Student: The target is a bacterial phosphoribosyl-AMP cyclohydrolase: MIQLDFAKSKDGLLPAIVQDYLSGDVLMLAYINQESWEKTLQTGKAHFWSRSRHMLWLKGETSGHVQLIREVLVDCDQDTVVFKVDQLGGAACHKGYGSCFYRRVTDDSLTIIGEKVFDPSAVYGKK

The starting binder is a nanobody: DVQLVESGGGLVQPGGSLRLSCAASESTQNIITDAWYRQGPGEQRELVAVIFFGEVRAYADSVKGRFTISRDNAKNMVYLLMSNLRPEDTAVYYCNRDPDTPWGQGTQVTVSS

This is the structural model for those sequences.
Amino acid sequence: MIQLDFAKSKDGLLPAIVQDYLSGDVLMLAYINQESWEKTLQTGKAHFWSRSRHMLWLKGETSGHVQLIREVLVDCDQDTVVFKVDQLGGAACHKGYGSCFYRRVTDDSLTIIGEKVFDPSAVYGKK
Amino acid sequence: DVQLVESGGGLVQPGGSLRLSCAASESTQNIITDAWYRQGPGEQRELVAVIFFGEVRAYADSVKGRFTISRDNAKNMVYLLMSNLRPEDTAVYYCNRDPDTPWGQGTQVTVSS
């Protein structure tokens, strides 16, 4: 198993960029620790560490919209990764968009540049 | 260098079965995933199934319970067993194993009465 340099970070967390394998679109950024890194490689599903909840989380566990790993890239310092994934359900964002980066900065405003793939209330209910 | 060759497609009636095969021209030791994709007329290529380390399988919701991905490491072959086929499964099917391997020609599956 390839080891990452988690010791570089005081909290043992490293950034993980998630990119769509086919389109190349950046879908989201989250953080991993040793446990979530190992779980991702063992299961082929992207796992992260929630800083706010202090727990491991499997992306898409509740919705079924997991991110299936197709390729993993590691940067030159081994302290940042890219997960290239097939995003089941087509939406990486809990707001229902294909990417969490669905708003463009224009002058003094944010303009929505994506389309919802699903209605969050119909999938998550009480989120 | 490595070429992927899909085969096993054809014309089949709804409810029928097919087994697709993916042969690689050379063996590679470092492949952690193999996948099948499909592309219907005028559609984007979409994931059908993934297999990790030859053991852990995952499927698109539209094919769960009907399709099975498998791998024969000794033969360097990946398979997709398709059952209870529907017209919506009509597509060209492609295998893929790593980003350095070019897409093959695919194999056409047509589900029509």
């Amino acid at each position: 198993m390839i080891q990452l340099d988690f010791a570089k970070s005081k909290d043992g967390l490293l950034p993980a960029i998630v990119q769509d394998y086919l389109s190349g679109d950046v879908l989201m950024l989250a953080y991993i620790n040793q446990e979530s890194w190992e779980k991702t490689l063992q299961t082929g599903k992207a796992h992260f560490w929630s800083r706010s909840r202090h727990m491991l989380w499997l992306k898409g566990e509740t919705s079924g919209h997991v991110q299936l790993i197709r390729e993993v890239l590691v940067d030159c310092d081994q302290d940042t990764v890219v997960f290239k994934v097939d995003q089941l359900g087509g939406a990486a964002c809990h707001k229902g968009y294909g990417s969490c980066f669905y708003r463009r900065v224009t002058d003094d405003s944010l303009t929505i540049i994506g389309e919802k793939v699903f209605d969050p209330s119909a999938v998550y209910g009480k989120k | 260098d490595v070429q992927l060759v899909e085969s096993g497609g054809g014309l089949v009636q709804p409810g029928g079965s097919l087994r697709l095969s993916c042969a690689a021209s050379e063996s590679t030791q470092n492949i952690i995933t193999d996948a099948w994709y499909r592309q219907g007329p005028g559609e984007q290529r979409e994931l059908v199934a993934v297999i990790f380390f030859g053991e852990v399988r995952a499927y698109a919701d539209s094919v769960k319970g009907r399709f099975t991905i498998s791998r024969d490491n000794a033969k360097n072959m990946v398979y997709l067993l398709m059952s209870n086929l529907r017209p919506e499964d009509t597509a060209v099917y492609y295998c893929n194993r790593d980003p350095d391997t070019p897409w093959g020609q695919g194999t056409q599956v047509t589900v029509s009465s």

Where do they meet?

Tutor: The site centers on the target's strand residue Arg70, surrounded by the binder's Thr33, Ala35, Tyr37, Val50 and Asn96. The binder's CDR2 touches target Gly44, Leu68 and Ile69, CDR3 meets target Tyr21 and Glu71, and the framework covers target Leu22 and Asp86. Numbering is sequential along each chain, not by antibody convention. All structures and binding effects here are computed, not measured.

Student: The first candidate combines Ala35Leu and Arg97Ser. Ala35 rests against target Arg70, which Arg97 only grazes. What happens?

Tutor: It scores far below the start, and no reliable binding pose emerges. Leucine may crowd Arg70, though the two substitutions cannot be separated here.

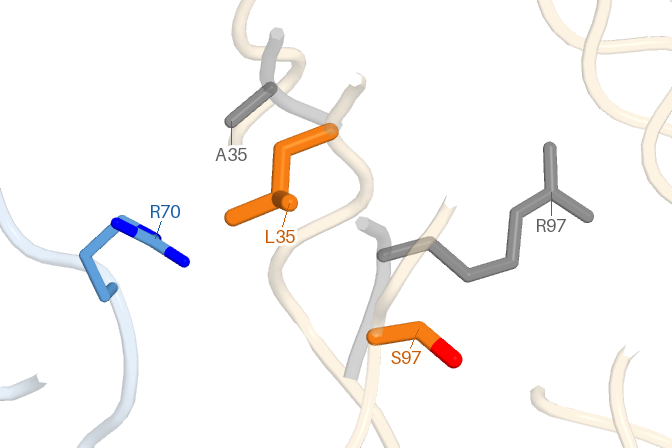
Ala35Leu and Arg97Ser beside target Arg70, with old side chains gray, new ones orange and target residues blue. In every panel, a dashed line is a polar contact in that particular model; some don't hold up in repeat predictions, and the text doesn't count them.

Student: What about Ala35Pro alone, at that same contact with Arg70?

Tutor: It is far inferior by the score, with no dependable pose. Proline lacks a backbone amide hydrogen and may distort the binder's strand.

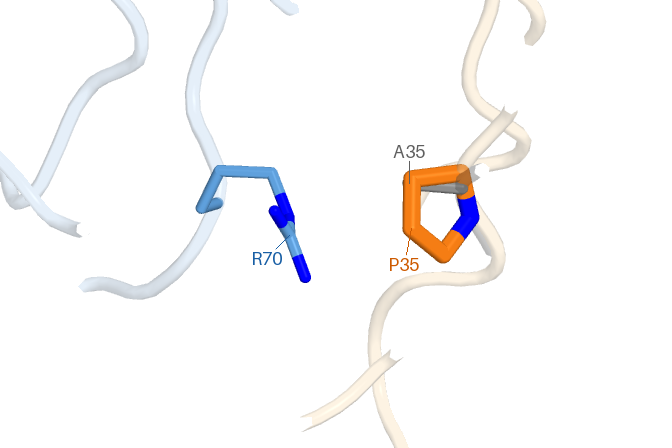
Ala35Pro beside target Arg70.

Student: And Ala35Thr, replacing that methyl group with a branched, polar side chain?

Tutor: That is expected to reduce affinity greatly, and the placement is again uncertain. Every replacement is bigger than alanine, suggesting little spare room beside Arg70.

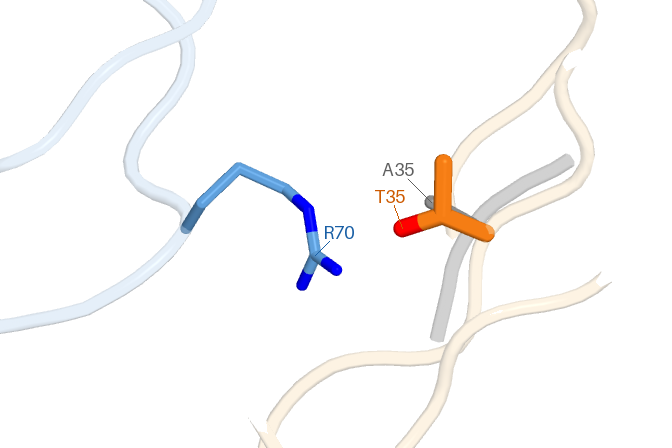
Ala35Thr beside target Arg70.

Student: In CDR1, Thr33 lies against target Arg70 and hydrogen-bonds to its side chain and backbone. How does Thr33Ser fare?

Tutor: It scores above the start and becomes the incumbent, the design that later candidates build on. Ser33 keeps the packing and the side-chain bond, though not the backbone bond. Dropping a methyl group may ease a tight fit while preserving the hydroxyl.

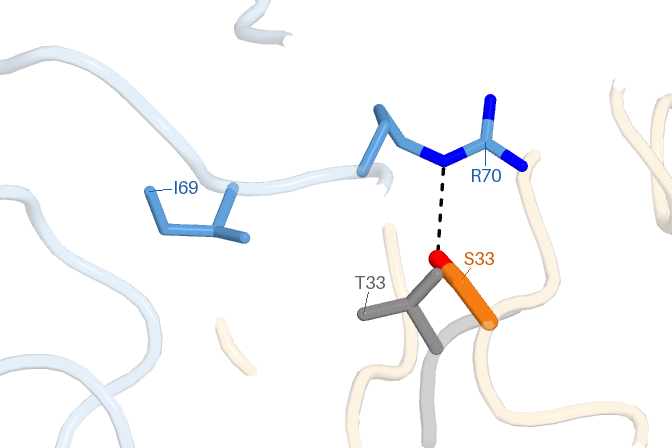
Thr33Ser with target Ile69 and Arg70.

Student: Suppose Ser33Val comes with Phe52Gly. Ser33 bonds to target Arg70, and Phe52 in CDR2 covers target Leu41, Gly44 and Ile69.

Tutor: The pair scores far below the incumbent and yields no trustworthy complex. Valine removes the hydroxyl and glycine the entire aromatic side chain, so either could be responsible.

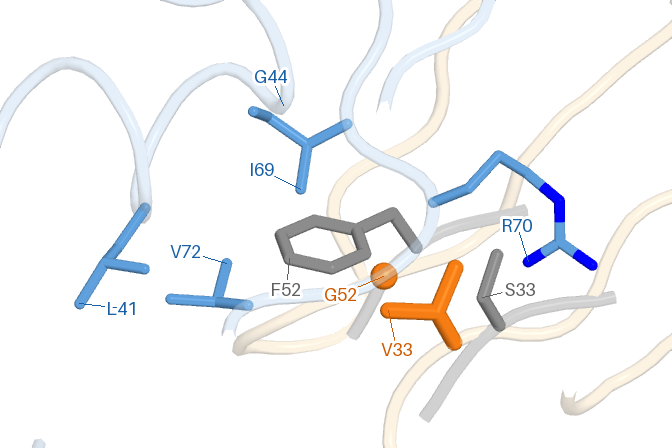
Ser33Val and Phe52Gly with target Leu41, Gly44, Ile69, Arg70 and Val72.

Student: Pro99 in CDR3 touches target Tyr21 and Glu71. What does Pro99Ile do?

Tutor: It is expected to reduce affinity. Ile99 still touches Tyr21 and bonds to it through its own backbone, but leaves Glu71. That lost contact or an altered loop shape may be the cost.

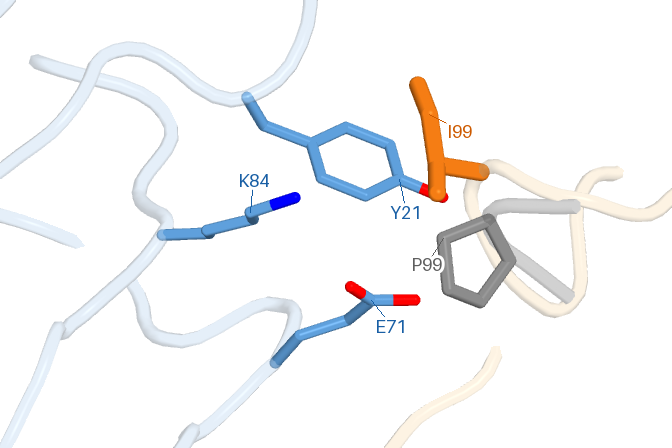
Pro99Ile with target Tyr21, Glu71 and Lys84.

Student: What of Ser33Thr with Val50Leu? Ser33 bonds to target Arg70, while Val50 sits against target Leu68 and Arg70.

Tutor: By the score, it is far inferior. Both new residues contact Arg70, but Leu50 loses Leu68. The drop exceeds what restoring threonine alone would suggest, so leucine probably fits poorly too.

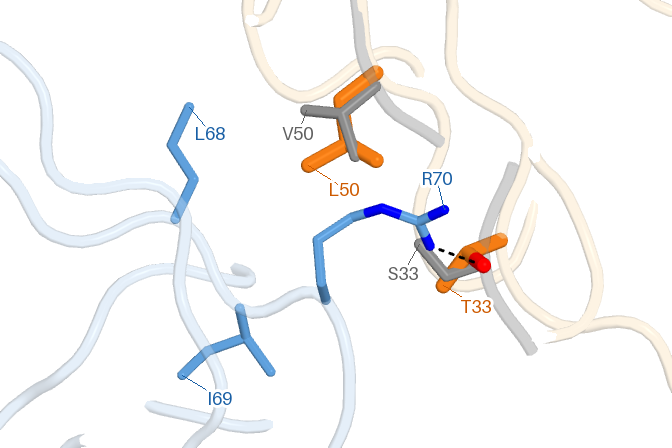
Ser33Thr and Val50Leu with target Leu68, Ile69 and Arg70.

Student: Ser33Asn changes that same partner of Arg70, and comes with Arg57Asn, where the arginine just brushes target Thr43. The result?

Tutor: This candidate scores far below the incumbent. Asn33 bonds to Arg70 and the backbone of target Ile69, while Asn57 skims target Thr43, Gly44, Lys45 and Leu68. These contacts do not explain the loss, although asparagine may be too bulky at 33.

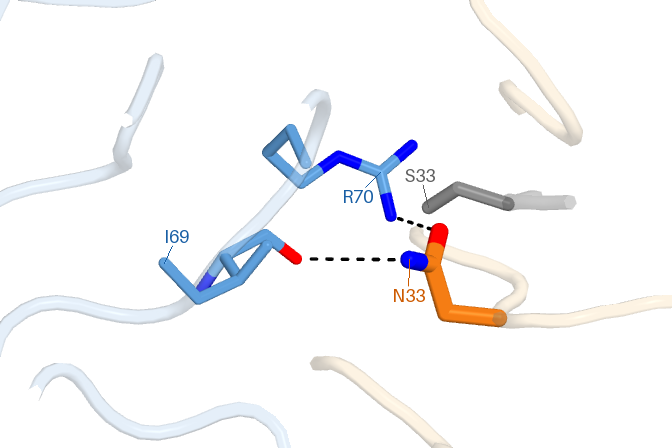
Ser33Asn with target Ile69 and Arg70.

Student: Take Phe52Met with Asn96Glu. Phe52 covers target Leu41, Gly44 and Ile69, and Asn96 hydrogen-bonds to target Tyr21 and Arg70.

Tutor: Together they are expected to reduce affinity sharply, and no convincing pose appears. Glutamate might seem suited to Arg70, but it is longer than asparagine and lacks its hydrogen-bond donor, while methionine gives up the flat ring. Either change could matter.

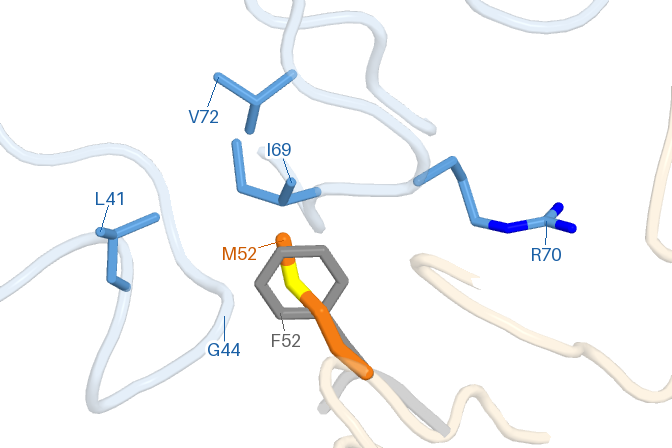
Phe52Met with target Leu41, Gly44, Ile69, Arg70 and Val72.

Student: How about Pro99Glu, where proline meets target Tyr21 and Glu71?

Tutor: It scores far below the incumbent, without a settled pose. Repulsion from Glu71 is possible, but target Lys84 is also nearby, so the charge argument is uncertain.

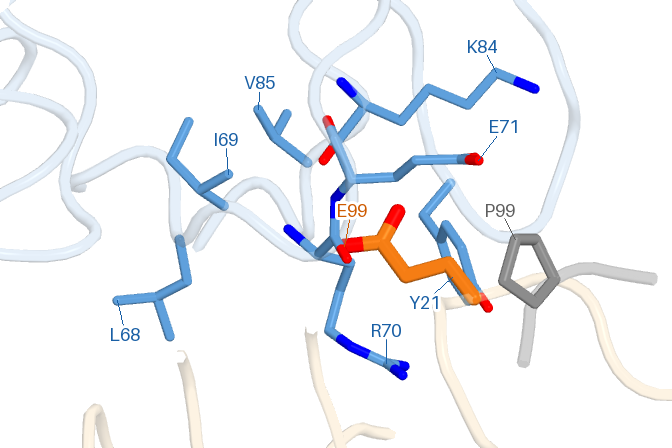
Pro99Glu laid onto the earlier design's pose, with target residues including Tyr21, Arg70, Glu71 and Lys84.

Student: And Ser33Asp, swapping the hydroxyl that bonds to target Arg70 for a carboxylate?

Tutor: That is far inferior by the score, and the binder cannot be placed reliably. Opposite charges still need room and suitable geometry to pair, and this spot seems to prefer serine, the smallest residue tried there.

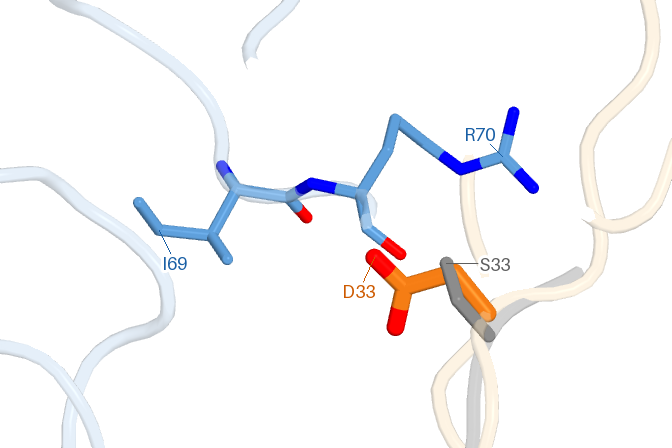
Ser33Asp laid onto the earlier design's pose, with target Ile69 and Arg70.

Student: The binder's Asp34 makes only glancing contact with target Arg70. What does Asp34Asn change?

Tutor: It scores about level with the incumbent, which stays. Asn34 is just as peripheral, so the negative charge appears dispensable.

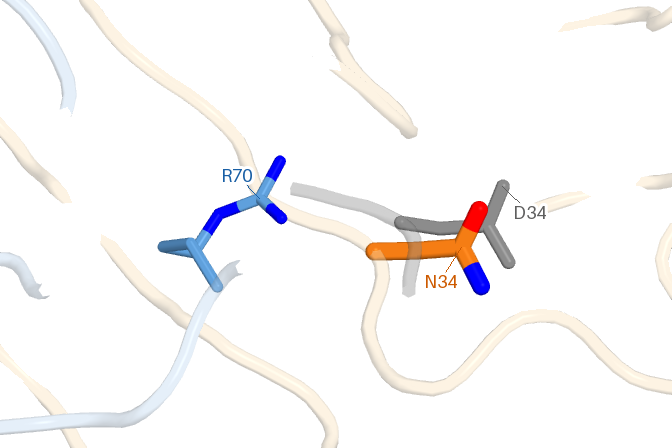
Asp34Asn beside target Arg70.

Student: Now Asp34Glu, at that marginal Arg70 contact, comes with Pro99Arg, replacing the proline against target Tyr21 and Glu71.

Tutor: The pair is expected to enhance affinity, and both substitutions carry forward. Glu34 remains marginal. Arg99 lies against Tyr21 and bonds to it through its own backbone, despite the like charge of target Lys84 nearby. The binder's Ala58 gains contact with target Lys45, while the backbone of its Asn96 releases Arg70. Ile99 makes the same Tyr21 contacts, so they do not explain the gain, and neither substitution can be credited alone.

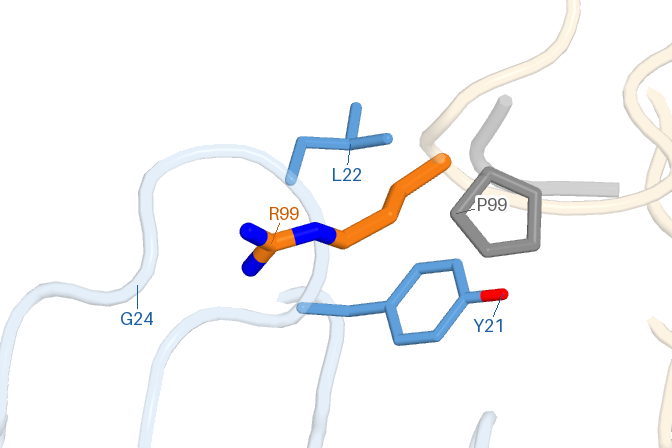
Pro99Arg, with the old binder laid onto the new pose, beside target Tyr21, Leu22 and Gly24.

Student: With Ala58 in CDR2 touching target Lys45, how does Ala58Asp fare?

Tutor: It is superior by the score and becomes the incumbent. Asp58 forms a salt bridge with Lys45 and touches target Leu68, and that charge pairing is the likely benefit. Elsewhere in the binder, Ser33 gains a bond to the target's Ile69 backbone, Asn96 one to target Tyr21, and Phe52 a contact with target Gly44. Binder Leu47 and Val56 lose contact with target Leu68 and Thr43 respectively, and binder Lys64 no longer sits near the like-charged Lys45.

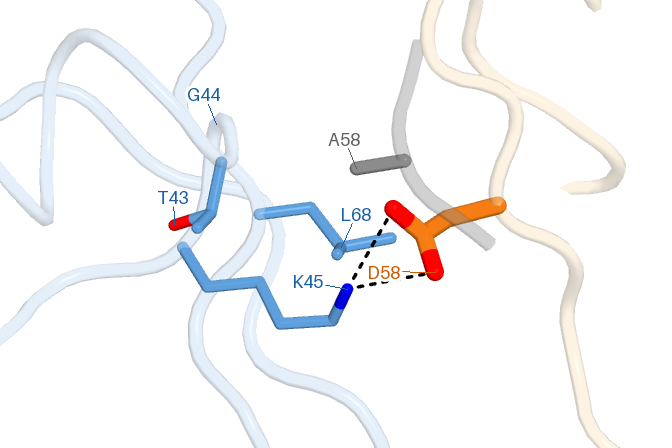
Ala58Asp with target Thr43, Gly44, Lys45 and Leu68.

Student: The backbone of the binder's Arg97 now bonds to target Arg70. What about Arg97Asn?

Tutor: Predicted affinity is essentially unchanged, so Arg97 stays. The Asn97 backbone bonds to target Tyr21 instead. Tyr21 loses its packing with binder Asn96 and its bond to binder Arg99, and binder Ser33 releases target Ile69. The rearrangement may roughly balance out.

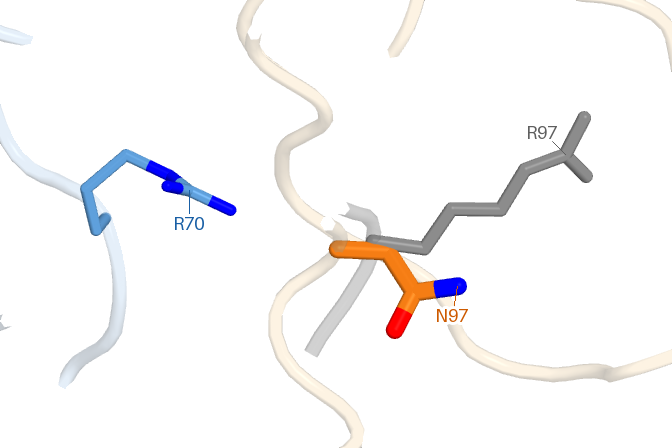
Arg97Asn beside target Arg70.

Student: Ile32 in CDR1 leans on target Arg70 and Glu71. And Ile32Leu?

Tutor: The score is about the same, and the incumbent holds. Leu32 touches target Glu71 and Val72. Arg70 loses packing with binder Ser33 but regains the bond to binder Asn96's backbone. This looks like an even trade between similar hydrophobic side chains.

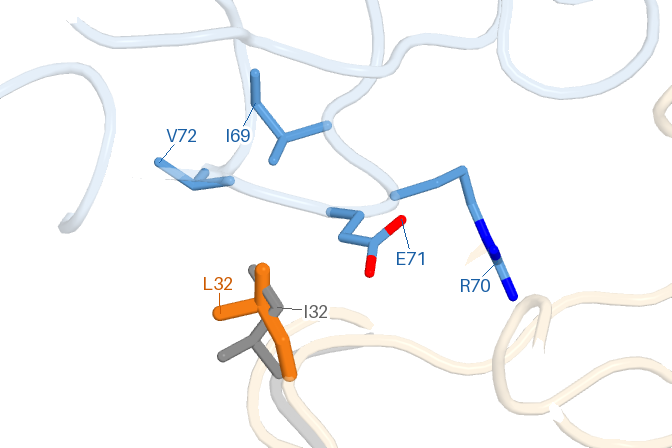
Ile32Leu with target Ile69, Arg70, Glu71 and Val72.

Student: What does Phe52His do, given that the phenyl ring now covers target Leu41, Thr43, Gly44 and Ile69?

Tutor: It scores below the incumbent. His52 touches Gly44 and Ile69 and hydrogen-bonds to their backbones, but leaves Leu41 and Thr43, and binder Ser33 loses its bond to Ile69. Broad nonpolar coverage seems worth more here than added hydrogen bonds, which must repay the cost of shedding water.

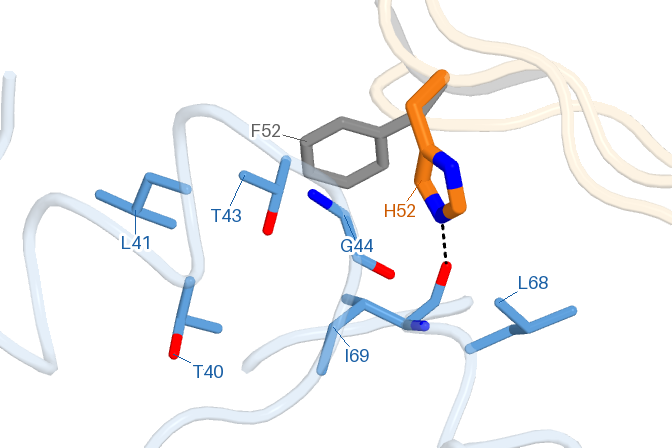
Phe52His with target Thr40, Leu41, Thr43, Gly44, Leu68 and Ile69.

Student: Asp98 in CDR3 hardly reaches target Tyr21 and Arg70. How does Asp98Leu compare?

Tutor: It is inferior by the score. Leu98 only grazes Tyr21. Binder Ser33 loses its bond to the Arg70 backbone, while the backbone of binder Asn96 gains one to Arg70. The contacts give no clear reason, though aspartate may support the loop's shape or suit an exposed position.

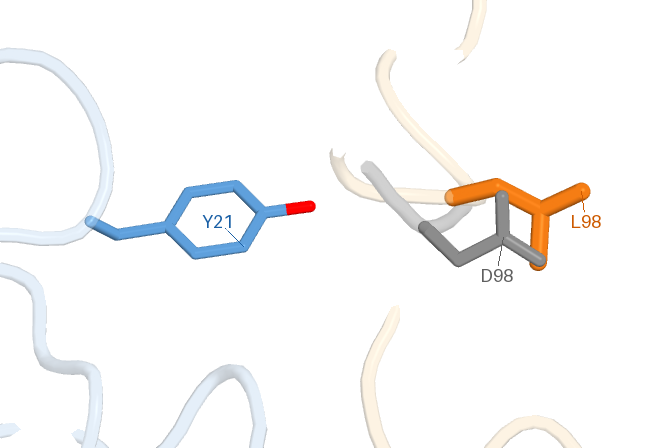
Asp98Leu beside target Tyr21.

Student: Consider Val56Thr with Arg97Tyr. Val56 skims target Gln42 and Thr43, and Arg97 bonds through its backbone to target Arg70.

Tutor: The candidate scores on a par with the incumbent and is not kept. Both new residues preserve those contacts, which probably depend little on the side chains. Binder Asn96 gains its backbone bond to Arg70, while binder Ile32 leaves target Glu71 and binder Ser33 releases the Arg70 backbone.

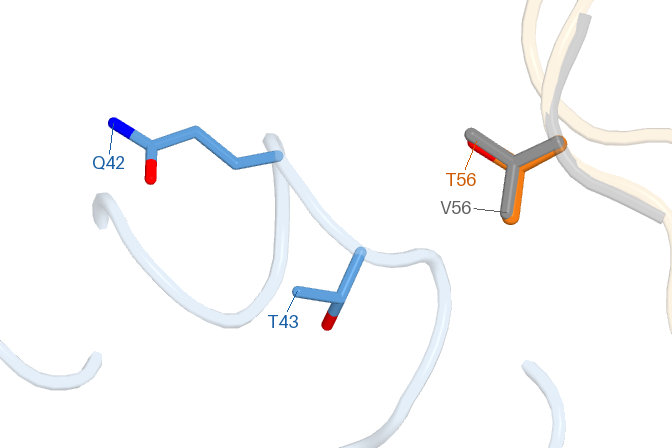
Val56Thr with target Gln42 and Thr43.

Student: Which design is best overall?

Tutor: The one carrying Thr33Ser, Asp34Glu, Ala58Asp and Pro99Arg. It scores far above the start, with moderate confidence in its predicted interface. Its sequence is: DVQLVESGGGLVQPGGSLRLSCAASESTQNIISEAWYRQGPGEQRELVAVIFFGEVRDYADSVKGRFTISRDNAKNMVYLLMSNLRPEDTAVYYCNRDRDTPWGQGTQVTVSS

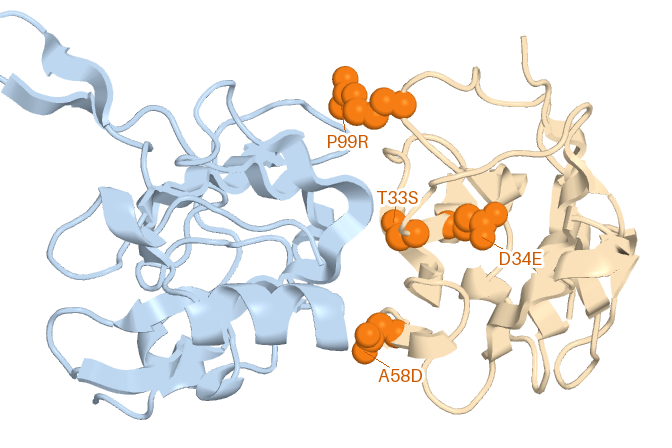
The final complex, with the target pale blue, the binder pale orange and side chains that differ from the start as orange spheres.

Student: So what does this target want from a binder?

Tutor: The predictions favor a close fit around target Arg70, with a small hydroxyl side chain at binder position 33, alanine at 35 and probably valine at 50. Binder Tyr37 and Asn96 add hydrogen bonds to Arg70, and binder Tyr37, Leu47 and Trp103 cover the patch at target Leu22 and Asp86, though none of these is varied alone. In CDR2, they favor a nonpolar aromatic ring at 52, over target Leu41, Gly44 and Ile69, and aspartate at 58, facing target Lys45. Binder Glu34 and Arg99 are supported only as a pair, while positions 32, 56 and 97 tolerate some change.

They disfavor anything larger than serine at 33 or alanine at 35, histidine at 52, leucine at 98, and isoleucine or glutamate at 99. An extra hydrogen bond or an opposite charge is not enough by itself: aspartate is favored at binder position 58 yet strongly disfavored at 33, although both face a positively charged target residue.